Student: The target is Sm protein F, with the sequence: MSFVPLNPRPMLQSLINEDVLVRLKWGQTEYKGRLVSVDSYMNLQLSGTEEFIDGKSTGSLGEVLIRCNNVLWVSAYKNVEMKDVHMEES

The starting minibinder is: SPGEKEYYLVKKVKVKKEEYGKVDSILRELMRLVGIKEKKIEKLVKEIKRLIEKRNFAFIPLSDTAILIFQKDKKGNLYLLLLQEIPHQ

Folding the sequences together gives this model.
Amino acid sequence: MSFVPLNPRPMLQSLINEDVLVRLKWGQTEYKGRLVSVDSYMNLQLSGTEEFIDGKSTGSLGEVLIRCNNVLWVSAYKNVEMKDVHMEES
Amino acid sequence: SPGEKEYYLVKKVKVKKEEYGKVDSILRELMRLVGIKEKKIEKLVKEIKRLIEKRNFAFIPLSDTAILIFQKDKKGNLYLLLLQEIPHQ
Repeated sequence: MSFVPLNPRPMLQSLINEDVLVRLKWGQTEYKGRLVSVDSYMNLQLSGTEEFIDGKSTGSLGEVLIRCNNVLWVSAYKNVEMKDVHMEES
Repeated sequence: SPGEKEYYLVKKVKVKKEEYGKVDSILRELMRLVGIKEKKIEKLVKEIKRLIEKRNFAFIPLSDTAILIFQKDKKGNLYLLLLQEIPHQ
């Protein structure tokens, strides 16, 4: 068996300047905003951020730093094709 | 985690749109492969199934060492990629 080492940070970095939705592990909290940066610890910086609790908007927060250990999941609104999905072939 | 971790692809699963009835069992199997505890599996499967119904892409840190990524293509085929951190010596 052989495998190629992967780093998931570039996948997140490909979403920089895209709208994302980030769900936290607690508080029934989601942030919707534009992804501005992903650091080496995979912490996320969002801009234009709106907070939702139980699906209801609770306000605009501007710039938000989200620690990676608080993240349950990150999703994008546009379709993202991953390069490793295209790599099977011929 | 500090520094740049490297991961390897533990498993890649393609699920055709007509086969979405298998997603529950596939998610559970993937989580067991990377050592997620059963109590946590129950919570994660419920959340991820709902997420798959609403979204075409998600990045999901399952644990400190395991990541699940899913995406759908234009035809609605679901791709599940399970990554696990390469251990350091």

Tutor: All structures and binding changes here come from a model's predictions for each variant, not from measurements.

Student: The first mutant has two swaps, E6Y and F59V. The binder's loop residue E6 grazes target P5 and L6, while F59, on strand 2, rests against target P8 and L12. Would the pair hurt binding?

Tutor: Yes, it's predicted to hurt badly. Y6 settles against target P5. V59 keeps the contact with target L12 and a backbone hydrogen bond to V74, but both it and binder I67 lose target P8. The smaller side chain probably leaves that hydrophobic patch poorly covered.

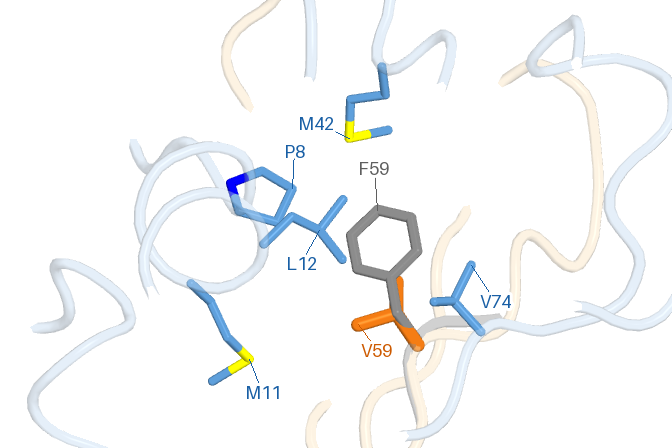
F59V, with the old side chain in gray, the new one in orange, and target P8, M11, L12, M42 and V74 in blue. Throughout, dashed lines are the polar contacts of just the one model drawn; the text follows the consensus of the predictions, so the two can differ.

Student: Is E6Y alone, replacing that lightly engaged glutamate, a poorer binder than the starting design?

Tutor: Yes, a poorer one in the predictions, though less so than the pair. Y6 lies against target P5 and N7, so the contacts don't explain the loss. The comparison suggests F59V adds its own harm in this setting.

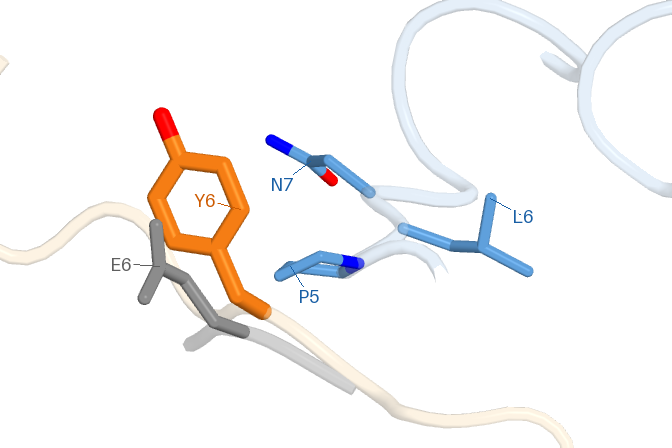
E6Y beside target P5, L6 and N7.

Student: Binder I67, on strand 3, touches target P8, while L81, on strand 4, has no lasting contact. Would the I67V and L81I mutant bind weaker or stronger?

Tutor: Probably neither; the prediction is roughly equal. V67 still reaches target P8 and I81 stays unengaged. Binder E47 loses its salt bridge to target R23 and hydrogen bond to W73, while contacts form elsewhere. The starting design remains the current lead.

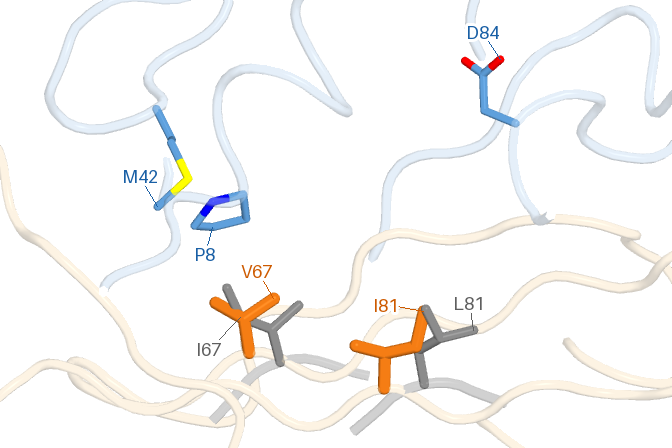
L81I and I67V with target P8, M42 and D84.

Student: Binder Y7, on strand 1, pairs its backbone with target L6 and leans on P8. I need something at least as good as the current lead. Does Y7R clear that bar?

Tutor: No, it's expected to fall short. R7 touches target F3 and gives up both original contacts. A flat ring against the proline may help hold the backbone in position for pairing.

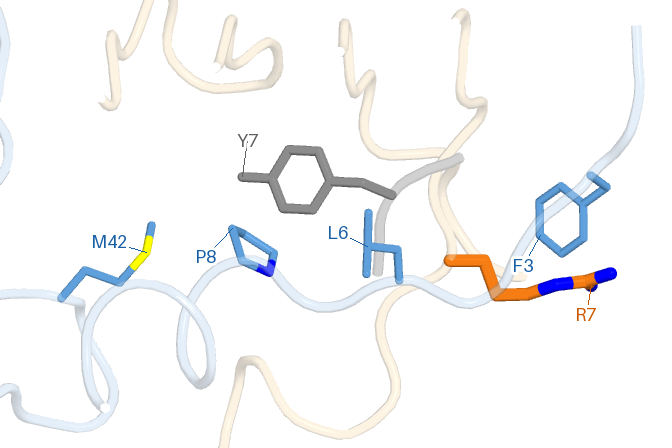
Y7R with target F3, L6, P8 and M42.

Student: Assume L9Y is introduced on strand 1, where the leucine only brushes target L6. Is binding predicted to drop?

Tutor: No, it's predicted to stay level. Y9 meets target L6 and V85, while binder N56 loses its hydrogen bond to target N79. The changes may offset each other, and the swap isn't kept.

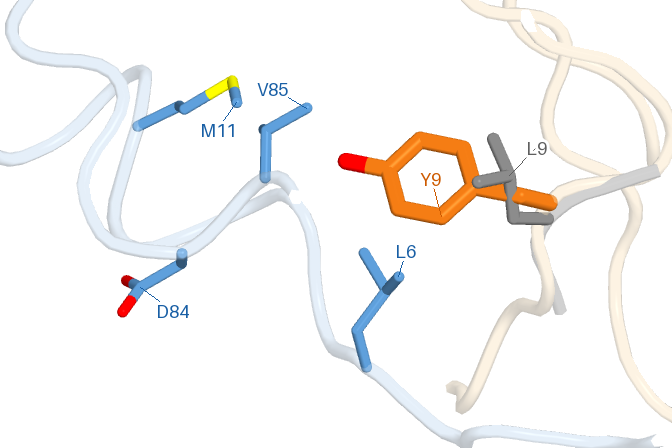
L9Y among target L6, M11, D84 and V85.

Student: Back at binder I67, which sits against target P8, would I67Y be worth keeping?

Tutor: Yes, predicted binding improves, and this becomes the current lead. Y67 retains target P8 and also reaches M42. Valine brings no gain here in the earlier pair, so the likely benefit is a longer aromatic side chain spanning both nonpolar residues.

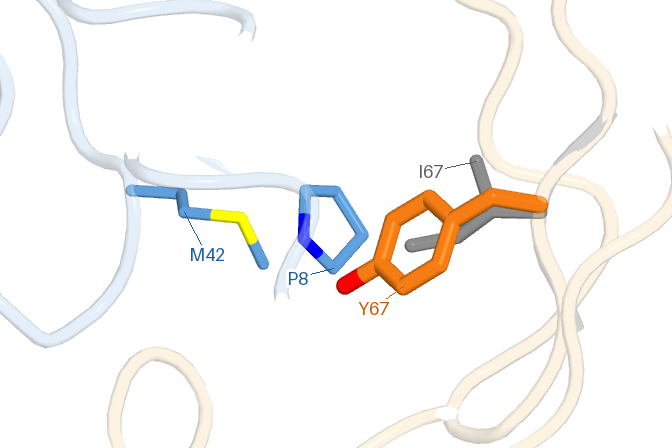
I67Y beside target P8 and M42.

Student: Binder E4, in a loop, forms a salt bridge with target R9, and I60, on strand 2, touches target W73. Would E4N with I60L hurt how the binder sticks?

Tutor: Yes, it's predicted to hurt. L60 still meets target W73, but neutral N4 loses the salt bridge, and binder Y8 comes off target F3. The missing charge is a plausible cause, though neither swap is isolated.

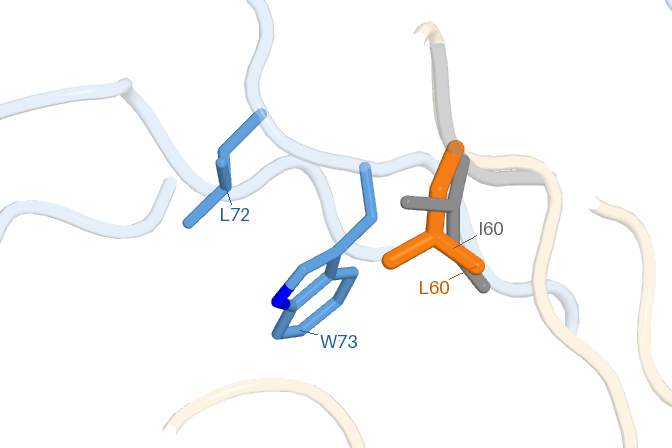
I60L next to target L72 and W73.

Student: Binder E6 skims target L6, while E47, on helix 2, pairs with the charge of target R23 and touches L72. Is the E6R and E47S mutant a poorer binder than the current lead?

Tutor: Yes, much poorer, as modelled. R6 finds no stable partner, and short S47 only grazes target L72 and W73. Binder R55 also loses hydrogen bonds to target S75 and A76. Losing the reach and charge of E47 may matter, but either swap could contribute.

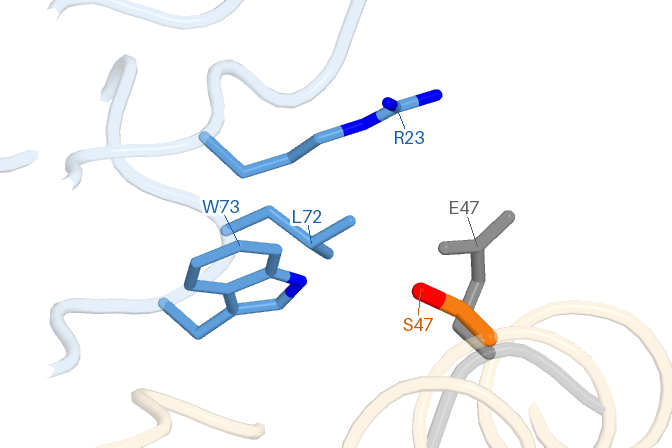
E47S with target R23, L72 and W73.

Student: Binder R50, on helix 2, lies near another positive charge, target R23. Binder F59 contacts target P8, L12 and V74. Would R50Q with F59Y bind weaker or stronger?

Tutor: Roughly the same, by prediction, so neither is kept. Q50 removes the like-charge pairing. Y59 adds target M42 just as binder Y67 loses it, so the rings may simply be trading a contact.

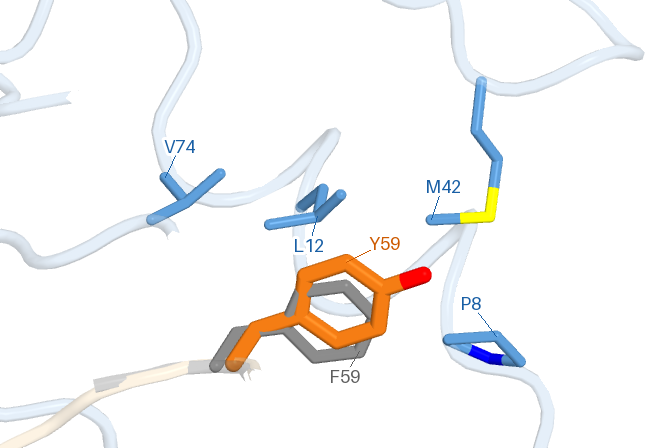
F59Y among target P8, L12, M42 and V74.

Student: Binder P2, in a loop, touches target Y41, and P61, on strand 2, touches target V71. Does P2N with P61F at least match the current lead?

Tutor: Yes, and it's predicted to surpass it, so both swaps join I67Y. N2 makes no lasting contact, but F61 nestles against target L12, V71 and L72 and forms a backbone hydrogen bond with L72. Unlike proline, phenylalanine has a backbone NH to offer a neighboring strand, as well as a large hydrophobic ring. That is a likely explanation, although P2N's share is unknown.

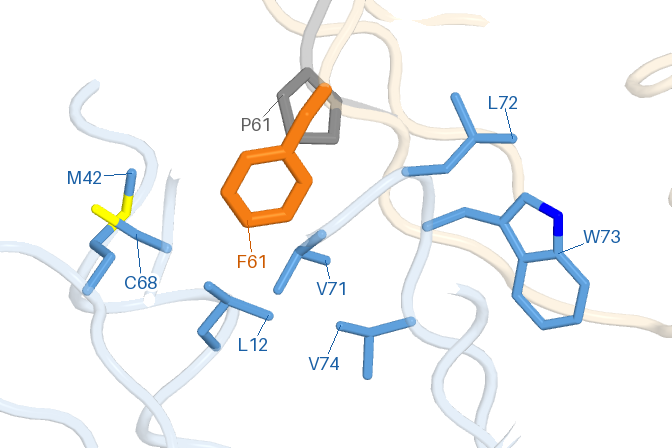
P61F with target L12, M42, C68, V71, L72, W73 and V74.

Student: In this lead, binder E4 has no steady partner, while Y7 makes backbone hydrogen bonds with target L6 and N7 and covers P8. Assume E4I and Y7H go in. Is binding predicted to drop?

Tutor: No, it's predicted to hold level, and the lead stands. I4 stays free, and H7 preserves the tyrosine's contacts. Given the arginine result, a ring seems to suit position 7.

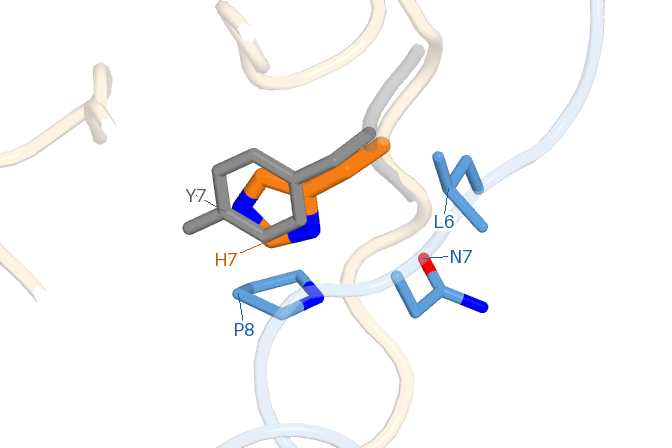
Y7H beside target L6, N7 and P8.

Student: Binder T65 sits in a loop without a lasting target contact. Would T65S be worth adopting?

Tutor: Not especially; computed binding barely changes. S65 is also unengaged, so the lost methyl group probably matters little.

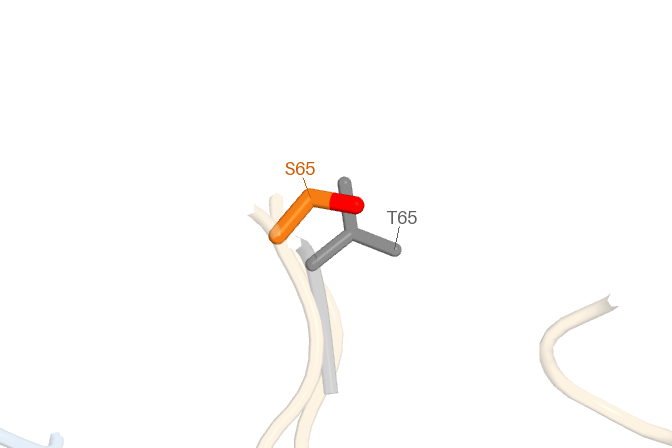
T65S, with no target residue close enough to draw.

Student: Binder K49, on helix 2, also lacks a target partner. Would reversing its charge with K49E hurt?

Tutor: No, the model suggests no real effect, and it isn't carried forward. E49 doesn't engage the target either, which probably explains the tolerance.

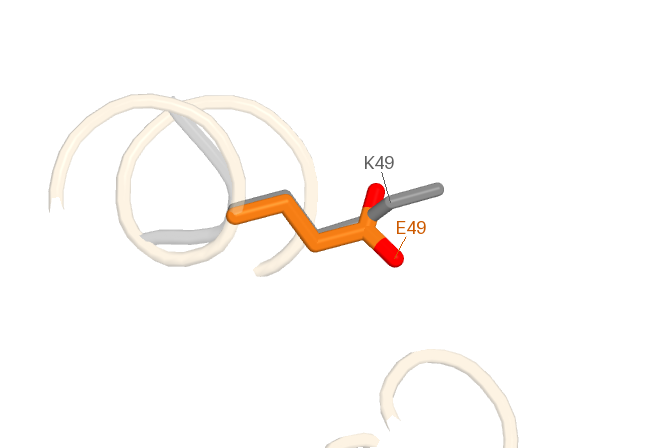
K49E, with no target residue near enough to show.

Student: Binder F59 now lies against target P8, M11 and L12, and E4 is still unpaired. Is the E4N and F59Y mutant a poorer binder than the current lead?

Tutor: Yes, it's predicted to be far poorer. Y59 exchanges target M11 for M42, and binder Y7, L83 and I86 lose contacts with target N7, M11 and F3, respectively. F59Y is tolerated in the earlier pair, so perhaps its hydroxyl fits badly once F61 is present. But E4N appears in two losing mutants and could share the blame.

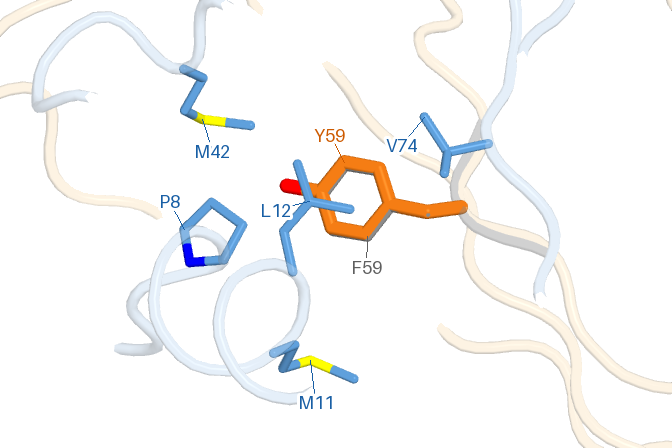
F59Y with target P8, M11, L12, M42 and V74.

Student: The binder's loop residue R55 lies along target S75 and Y77 and hydrogen bonds to both. Would R55K bind weaker or stronger?

Tutor: Probably neither; they come out about equal in the model. K55 only brushes target L21 and S75, but binder E4 regains its salt bridge with target R9, and binder I69 meets target M82. Those gains may compensate. The lead keeps R55.

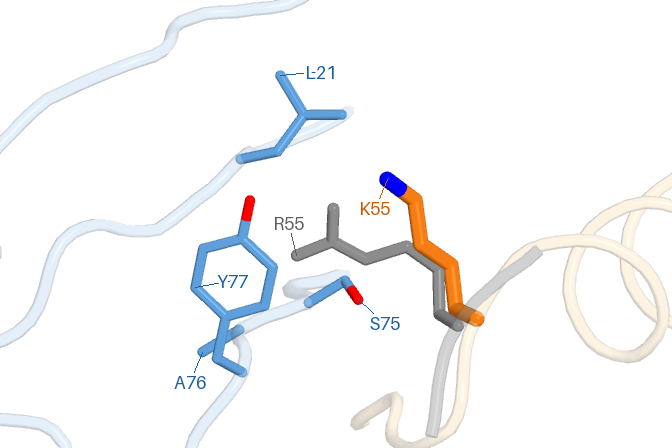
R55K near target L21, S75, A76 and Y77.

Student: Take that same R55 along with binder E47, which bonds to target R23 and W73. Is the E47F and R55D mutant at least as good as the current lead?

Tutor: No, its predicted binding falls short. F47 hardly reaches either partner. D55 still hydrogen bonds to target S75, but binder F57 loses its backbone bond to that residue. Lost polar contacts may be responsible, though I can't separate the swaps.

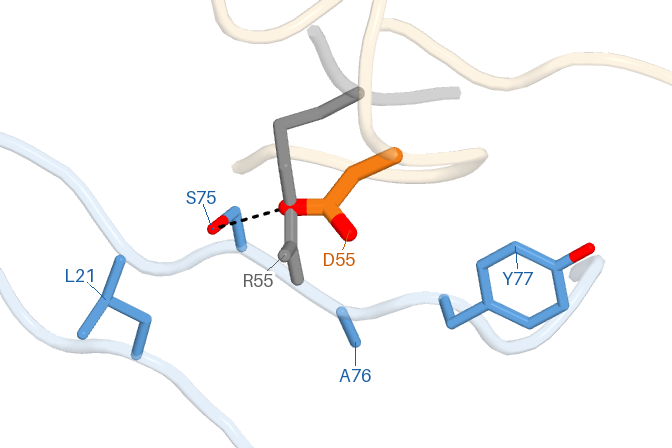
R55D near target L21, S75, A76 and Y77.

Student: Assume F59V and T65S are introduced together, replacing the ring against target P8, M11 and L12 and the unengaged loop threonine. Is binding predicted to drop?

Tutor: No, it's predicted to rise, making this the current lead. V59 keeps only target L12 and the backbone bond to V74, while S65 stays free. T65S alone is neutral, which points to F59V, despite its poor showing in the first mutant. With Y67 and F61 now covering the same patch, a compact, strand-favoring valine may fit better than another ring. The contacts alone don't establish that.

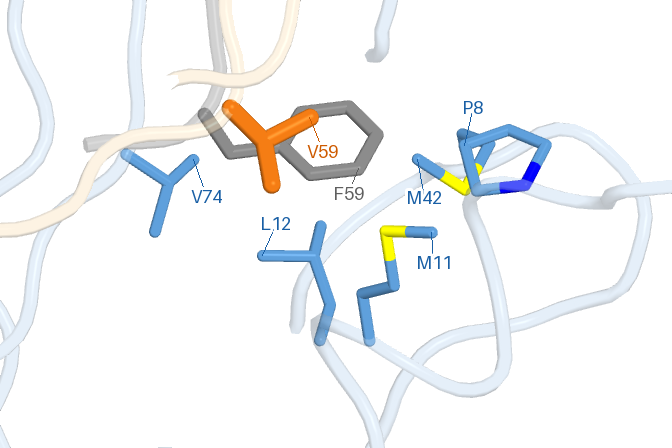
F59V with target P8, M11, L12, M42 and V74.

Student: Which design comes out best overall?

Tutor: That one, carrying P2N, F59V, P61F, T65S and I67Y. It's predicted to bind far better than the start, with a confidently modelled interface. Its sequence is: SNGEKEYYLVKKVKVKKEEYGKVDSILRELMRLVGIKEKKIEKLVKEIKRLIEKRNFAVIFLSDSAYLIFQKDKKGNLYLLLLQEIPHQ

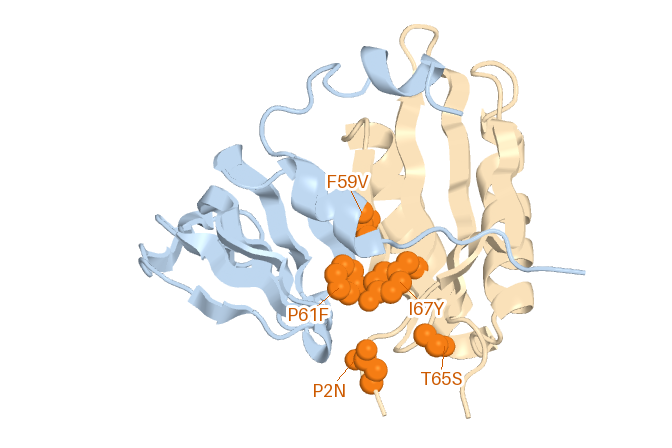
The final complex, with the target in pale blue, the binder in pale orange, and side chains that differ from the start as orange spheres.

Student: So what does this target want from a binder?

Tutor: The predictions favor backbone pairing backed by well-fitted hydrophobic side chains. Binder positions 57, 59 and 61 use their backbones to bond with target S75, V74 and L72, while positions 7 and 9 pair with target L6 and V4. Aromatic residues at binder 61 and 67 cover the patch around target P8, L12, M42 and V71. Position 7 appears to need a ring, and binder L51 and I60 provide aliphatic contacts with target W73.

They also favor keeping glutamate at binder 47, although that evidence comes from paired swaps and the best design lacks its salt bridge. Avoid E6Y and Y7R, be wary of E4N, and expect little from unengaged positions such as 49 and 65. Above all, size position 59 to its neighbors: phenylalanine is favored in the starting design, and valine once the rings at 61 and 67 are in place.